# Minibinder variants against a DUF952 domain-containing protein

The target was a DUF952 domain-containing protein from Gammaproteobacteria.

Target sequence: MKKLYHIVNKSELETILQTQEYTPASLGSEGFVHLAYYEQLQTIISQFFVAATGVCLLEIDPNKLNFEVKNEAPAGIENDGNLYPHLYGPLQTRAVSRVYELTIDSQGNFQEDELEVKLF

Starting binder sequence: SPNMTEPERRAVIRVEAKAHLARLMEFFRQNHAEAGDTGVTEAEIEREGREQLRKYLHYGHLGPYFELYDE

Structure prediction before any mutation:
């Protein structure tokens, strides 16, 4: 199965990785967790992470998720005709296989640097 | 519970959001300069920065903290 990705702020990373499940605000307000395939990250970063620092990327093994992932029209971004993966429940932190810190340039391009973090 | 209390977490997010707004304003300021727009005001640049900050806070899972910067 294709890997899934979730973008978080580095300041929240320690808290997320110290719990068994992570419940971002979108689950309460929109009913799902925003995920992305790798090829969709450029679009998300260009729209929501302009000039951002401290951006981290969680690589997710979909086989370790406990809730349904639905490919649906995007919420909160302009509809580009692509479907985005939405997780309908909390993110099990054991599903995180790798963590990257992103360096985002002025054009919205990004470079990943893998972080050495303790995973479940 | 996490190592950080909710007031401490809120304070960190506020500092990060203020720093991010400053970066957004510099980004838009540079864009206007590169386009030759010498008539843009700081108020207009701040408005652009705050609009982009709202998107960042929404997608960055910081939605509960919008009231810190929603002006």
């Amino acid at each position: 199965m294709k890997k899934l990705y979730h973008i978080v702020n580095k300041s929240e990373l320690e808290t997320i990785l110290q719990t068994q499940e992570y419940t971002p605000a979108s689950l309460g307000s929109e009913g799902f967790v925003h995920l992305a395939y790798y090829e969709q990250l450029q679009t998300i970063i260009s729209q929501f992470f302009v000039a951002a620092t401290g951006v981290c990327l969680l690589e997710i093994d979909p086989n370790k998720l406990n809730f349904e992932v639905k490919n649906e029209a995007p919420a909160g971004i302009e509809n580009d005709g692509n479907l985005y993966p939405h997780l309908y429940g909390p993110l099990q932190t054991r599903a995180v296989s790798r963590v990257y810190e992103l360096t985002i340039d002025s054009q919205g391009n990004f470079q990943e640097d893998e972080l050495e973090v303790k995973l479940f | 519970s996490p190592n950080m209390t909710e007031p401490e977490r809120r304070a960190v997010i506020r500092v990060e959001a203020k720093a991010h707004l400053a970066r957004l304003m510099e980004f838009f300021r540079q864009n206007h300069a590169e386009a030759g727009d010498t008539g843009v005001t700081e108020a207009e640049i701040e408005r652009e920065g705050r609009e982009q900050l709202r998107k960042y806070l929404h997608y960055g899972h910081l939605g509960p903290y919008f009231e810190l910067y929603d002006e």

All structures and outcomes here were computed from predictions of the binding interface, not measured.

## 1. Candidate H20M

Binder His20, in helix 1, hydrogen-bonded to the backbone of target Val50 and rested against target Ala51 and Ala52. With H20M, predicted binding was reduced. The candidate could not be placed confidently, so the cause was uncertain, though methionine lacks both histidine's compact ring and its hydrogen-bond donor.

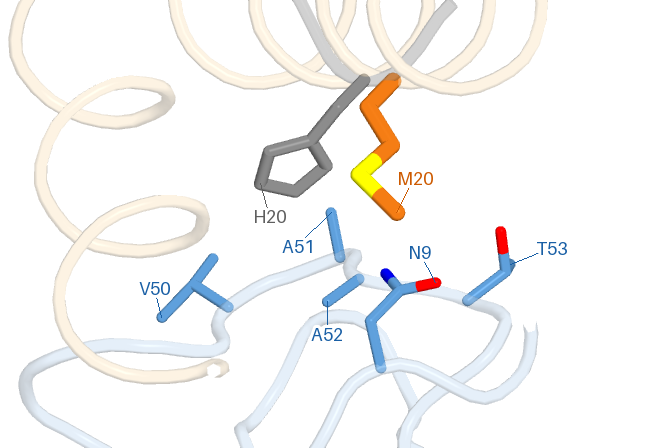
H20M beside target Asn9 and Val50 to Thr53, with the old side chain gray, the new one orange and target residues blue. Throughout, dashed lines are the polar contacts of just the one model drawn; some don't hold up in repeat predictions, and the text doesn't count them.

## 2. Candidate R23T

R23T replaced a helix 1 arginine that lay against target Thr53 and hydrogen-bonded to both it and the target Ala51 backbone. The modelled interaction got weaker. No reliable pose emerged, but threonine was plausibly too short to reach the same partners.

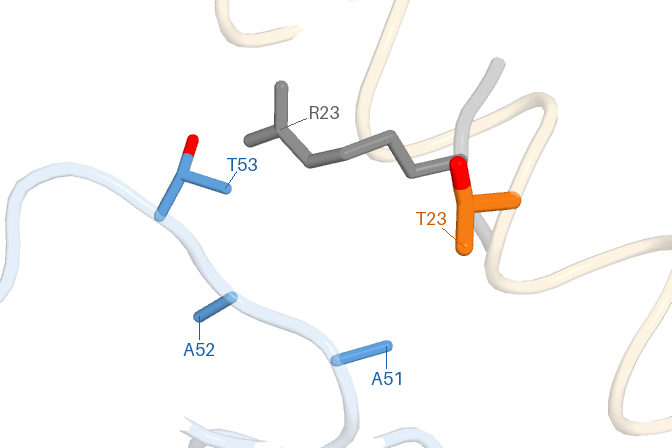
R23T with target Ala51, Ala52 and Thr53.

## 3. Candidate H61G

H61G removed a loop side chain that touched target His6 and Pro24 and hydrogen-bonded to target His6 and the Ile7 backbone. Predicted affinity was higher, and the candidate became the incumbent, the best design so far.

Gly61 only grazed target Ala25, Ser26, Ser29 and Glu30. Binder Leu24 gained packing against target Ala51, and binder Tyr56 against target Phe48, while binder Pro64 left target Ala25. A smaller, more flexible loop residue may have let the helices settle better.

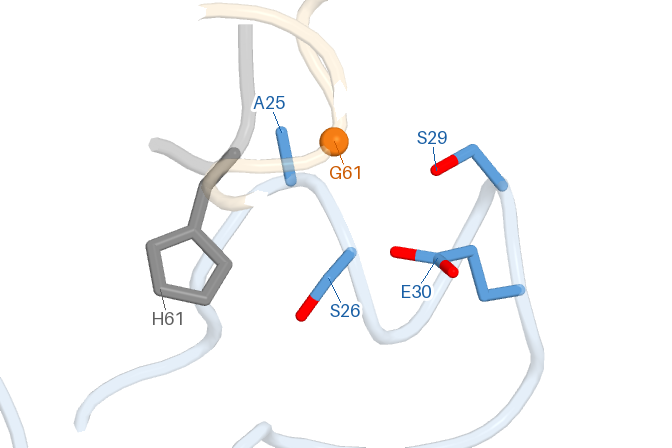
H61G near target Ala25, Ser26, Ser29 and Glu30, with the old binder overlaid on the new pose.

## 4. Candidate P64R

Binder Pro64, in helix 3, now had no consistent target contact. P64R left predicted binding about the same and was not kept. Arg64 formed a salt bridge with target Glu12, and the pose shifted. Binder Arg9 and Tyr56 gained hydrogen bonds, but lost packing against target Ser106 and Phe48 elsewhere may have offset the gains.

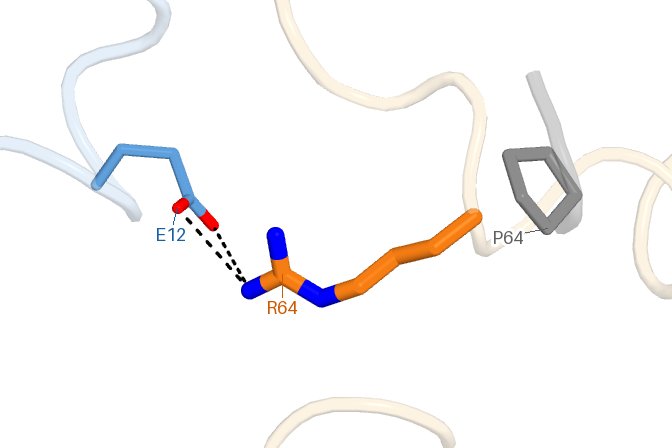
P64R and target Glu12, with the old binder overlaid on the new pose.

## 5. Candidate R9E, R23K, L24R

R9E, R23K and L24R all fell in helix 1. In the incumbent, Arg9 had no stable contact, Arg23 bonded to target Ala51 and Thr53, and Leu24 lay against target Val50 and Ala51. Predicted affinity was far lower, and no trustworthy pose was obtained. Placing a charge against a nonpolar patch and losing Arg23's guanidinium group were both plausible causes, but the three edits could not be separated.

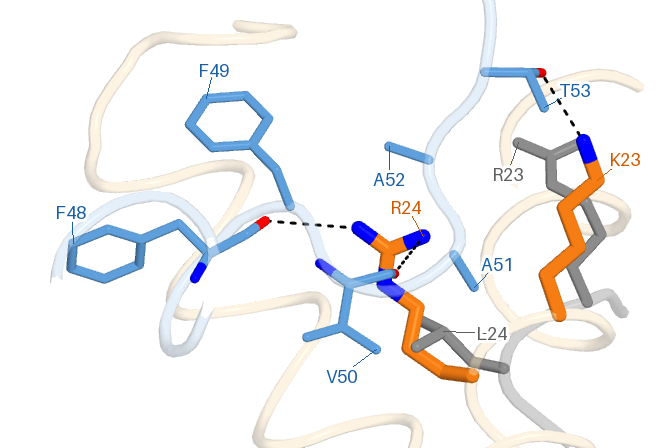
L24R and R23K alongside target Phe48 to Thr53.

## 6. Candidate E16D

E16D shortened a helix 1 glutamate that had no lasting target contact in the incumbent. Predicted binding was essentially unchanged, and Glu16 stayed. Aspartate also found no partner, which probably explained the tolerance. Binder Tyr56 traded packing against target Phe48 for a hydrogen bond to target Asn9.

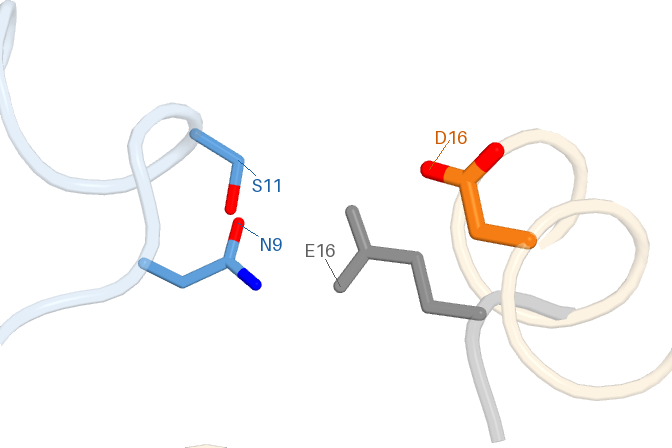
E16D with target Asn9 and Ser11.

## 7. Candidate H58N

Binder His58, in helix 2, sat against target Gly76. H58N strengthened the modelled interaction and was carried forward. Asn58 only brushed target Glu30, so the contacts did not explain the gain.

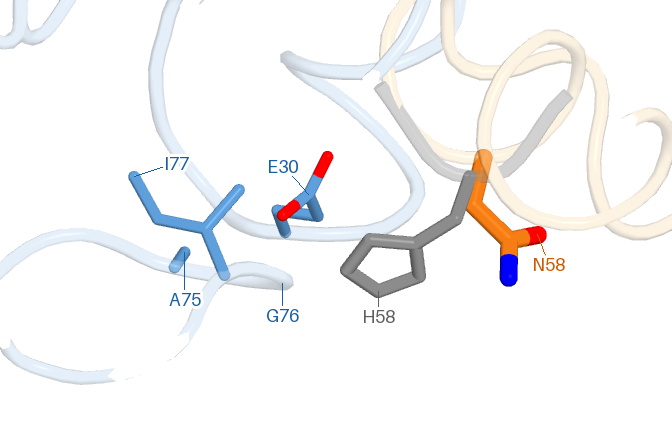
H58N with target Glu30, Ala75, Gly76 and Ile77.

## 8. Candidate L24S

L24S put a small polar residue in place of the leucine covering target Val50 and Ala51. The edit was expected to hurt binding and was dropped. Ser24 scarcely reached target Ala51, and binder His20 lost its hydrogen bond to target Val50. Leucine's nonpolar bulk probably both covered this patch and steadied the neighboring bond.

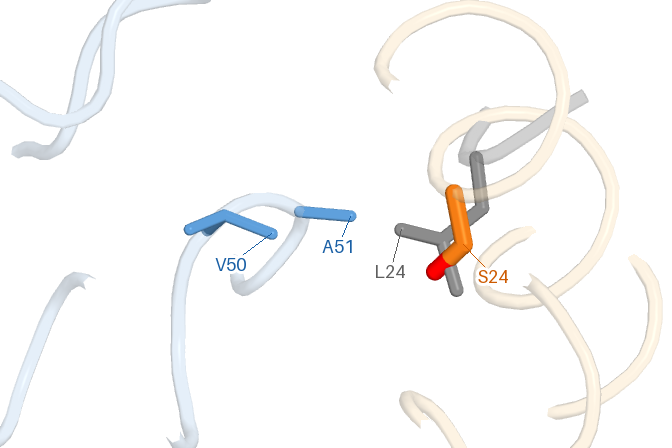
L24S beside target Val50 and Ala51.

## 9. Candidate Q52A

Binder Gln52, in helix 2, hydrogen-bonded to the target Gln47 backbone and touched target Val50. Q52A made little difference to predicted affinity, and the incumbent stood. Ala52 kept neither contact, suggesting that they contributed little on balance.

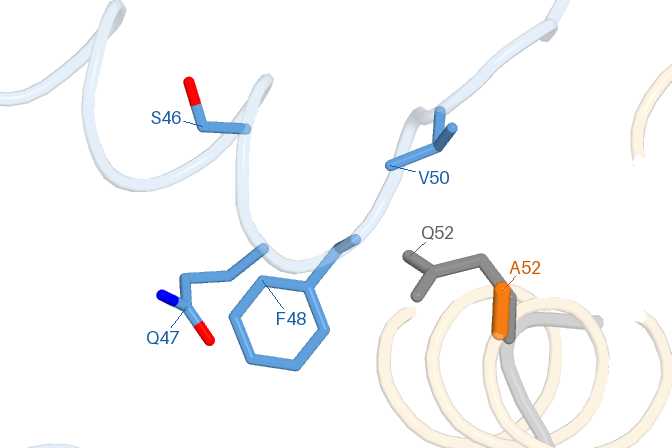
Q52A with target Ser46, Gln47, Phe48 and Val50.

## 10. Candidate Y69L

Y69L changed a helix 3 tyrosine that made no regular contact with the target. Predicted binding improved, making this candidate the incumbent. Leu69 made no regular contact either, so the interface offered no explanation; an effect on the binder's own packing was possible.

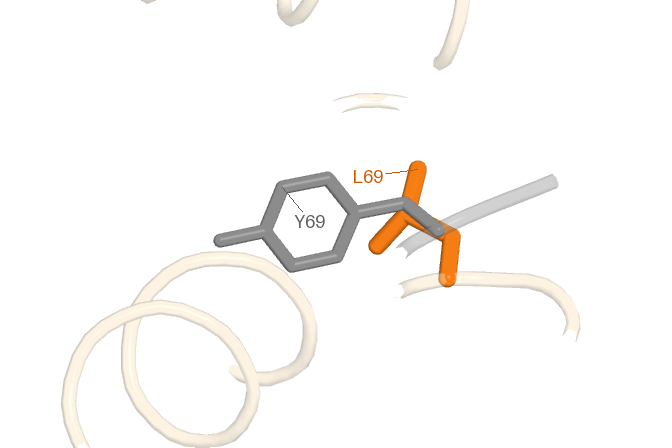
Y69L, with no target residue near enough to draw.

## 11. Candidate H20V

H20V replaced the histidine that still bonded to the target Val50 backbone and touched target Ala51 and Ala52. The modelled interaction became much weaker. Val20 held no steady contact and the pose moved, separating binder Leu24 from target Ala51 and binder Tyr56 from target Phe48. Short, branched valine could not supply the hydrogen bond, and new packing by binder Phe27 and Tyr59 apparently did not compensate.

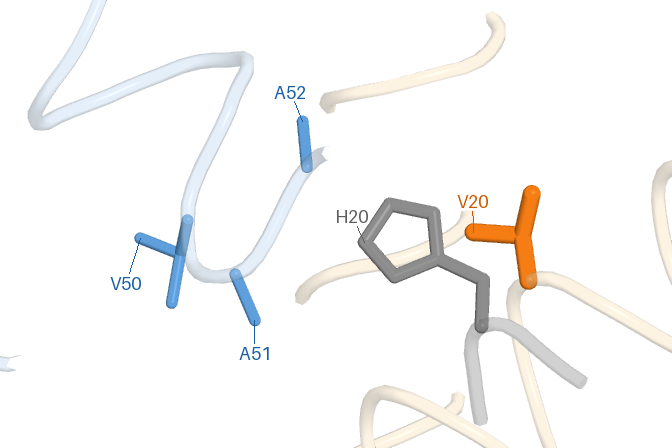
H20V near target Val50, Ala51 and Ala52.

## 12. Candidate H20F, R23T, G60S

H20F and R23T altered two residues that hydrogen-bonded to the target's Val50 to Thr53 loop, while G60S replaced a helix 2 glycine that skimmed target Ala25 and Ser26. Together they lowered predicted affinity.

Phe20 retained packing against target Ala51 and Ala52 without the hydrogen bond, Thr23 hardly reached target Ala51, and Ser60 made the same faint contacts as glycine. Binder Leu24 lost its packing, although binder Gly61 gained a backbone bond to target Ser29. A looser hold on the target loop was the likely cause, but no single edit could be blamed.

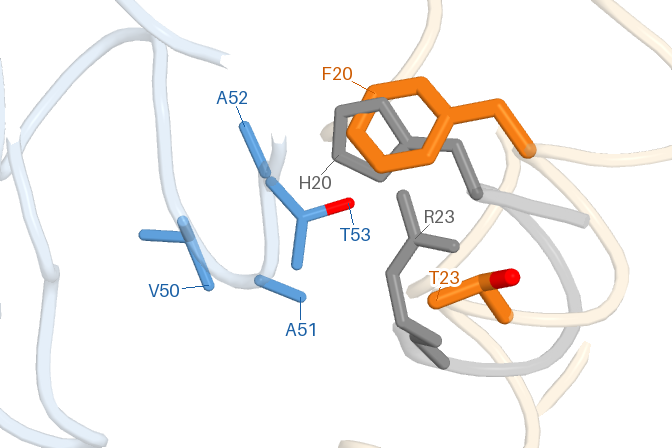
H20F and R23T with target Val50 to Thr53.

## 13. Candidate E51Q, G60Q, P64R

This candidate combined E51Q, G60Q and P64R. Binder Glu51 (helix 2) and Pro64 lacked stable contacts, and Gly60 lightly touched target Ala25 and Ser26. The modelled interaction got stronger, and all three edits entered the incumbent.

Gln60 hydrogen-bonded to target Asn9 and lay against target Phe49, while Gln51 and Arg64 found no steady partners. Binder Leu62 reached target Ala25, and binder His20 lost contact with target Ala51. The added reach at position 60 may have helped, but that edit was not tested alone.

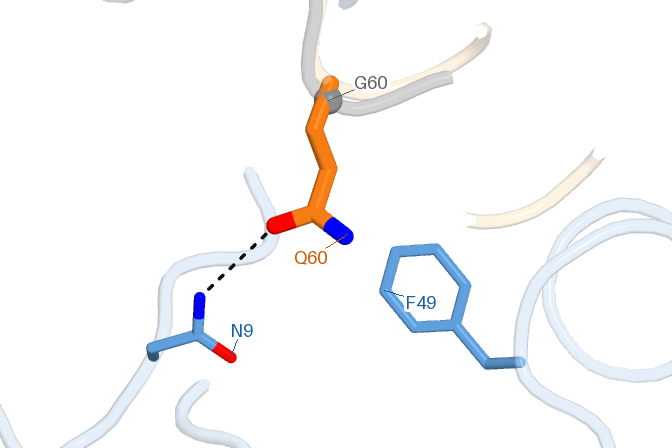
G60Q with target Asn9 and Phe49.

## 14. Candidate Q60E

Q60E turned the amide contacting target Asn9 and Phe49 into a similarly sized acid. Predicted binding stayed about level, so glutamine remained. Glu60 kept the packing but lost the hydrogen bond, suggesting that this bond mattered little.

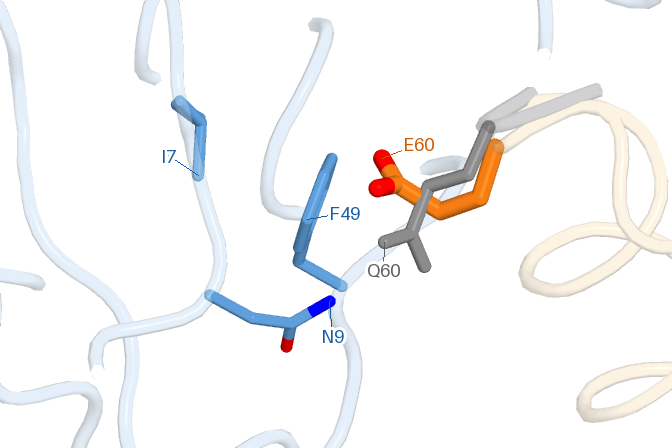
Q60E near target Ile7, Asn9 and Phe49.

## 15. Candidate H20W

H20W enlarged the ring that bonded to the target Val50 backbone and rested on target Ala52. Predicted binding was sharply reduced. Trp20 kept both contacts and added target Phe49, but binder Leu24, Tyr56 and Gln60 lost contacts with target Ala51, Phe48 and Asn9, respectively. The bulky indole probably disturbed the surrounding fit, so the hydrogen bond alone appeared insufficient.

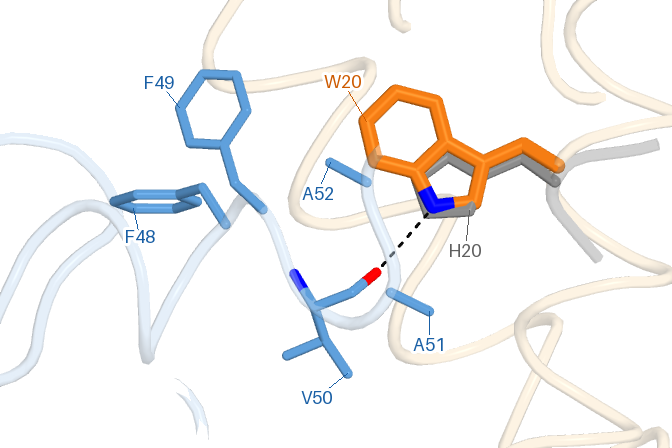
H20W alongside target Phe48 to Ala52.

## 16. Candidate N58R

N58R placed a long, positive side chain where asparagine just brushed target Glu30. The edit was expected neither to help nor to hurt appreciably, and was not kept. Arg58 made the same marginal contact, with no salt bridge, so its charge apparently added little.

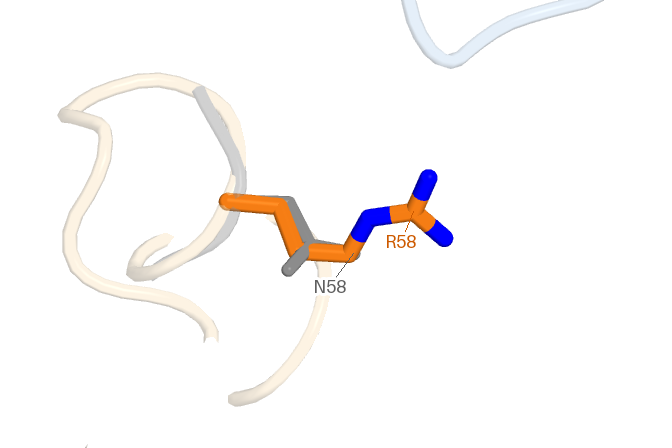
N58R, with no target residue close enough to show.

## The best design and what the target favored

Candidate 13 was the best overall, carrying E51Q, H58N, G60Q, H61G, P64R and Y69L. Its interface was confidently modelled, and its predicted binding was far better than that of the start.

Final binder sequence: SPNMTEPERRAVIRVEAKAHLARLMEFFRQNHAEAGDTGVTEAEIEREGRQQLRKYLNYQGLGRYFELLDE

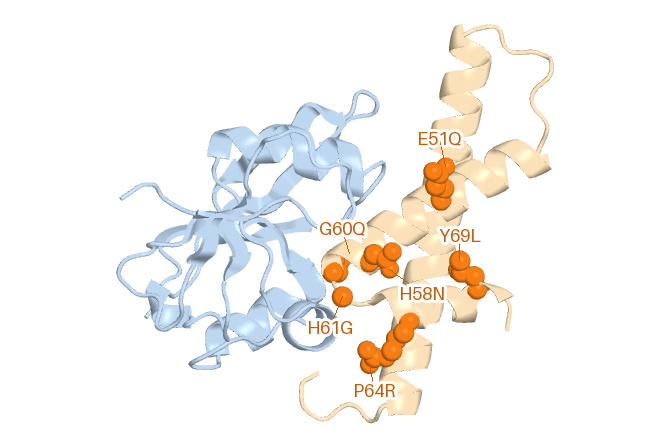
The final complex, with the target pale blue, the binder pale orange and side chains that differ from the start as orange spheres.

The predictions favored a close fit along target Phe48 to Thr53. On binder helix 1, that meant a compact hydrogen-bonding ring at position 20 (histidine), a long donor at 23 (arginine) and nonpolar bulk at 24 (leucine). Binder Phe27 covered target Val50 and Ser106, while binder Lys55, Tyr56 and Tyr59 packed around target Phe48 and Phe49, though none of these four was varied.

The predictions also preferred glycine at binder position 61, asparagine or arginine at 58, and leucine at 69. Glutamine and glutamate served about equally at 60. Extra polar contacts did not reliably raise predicted affinity. The edits to avoid were replacing His20, even with a larger donor, shortening Arg23 and making Leu24 polar.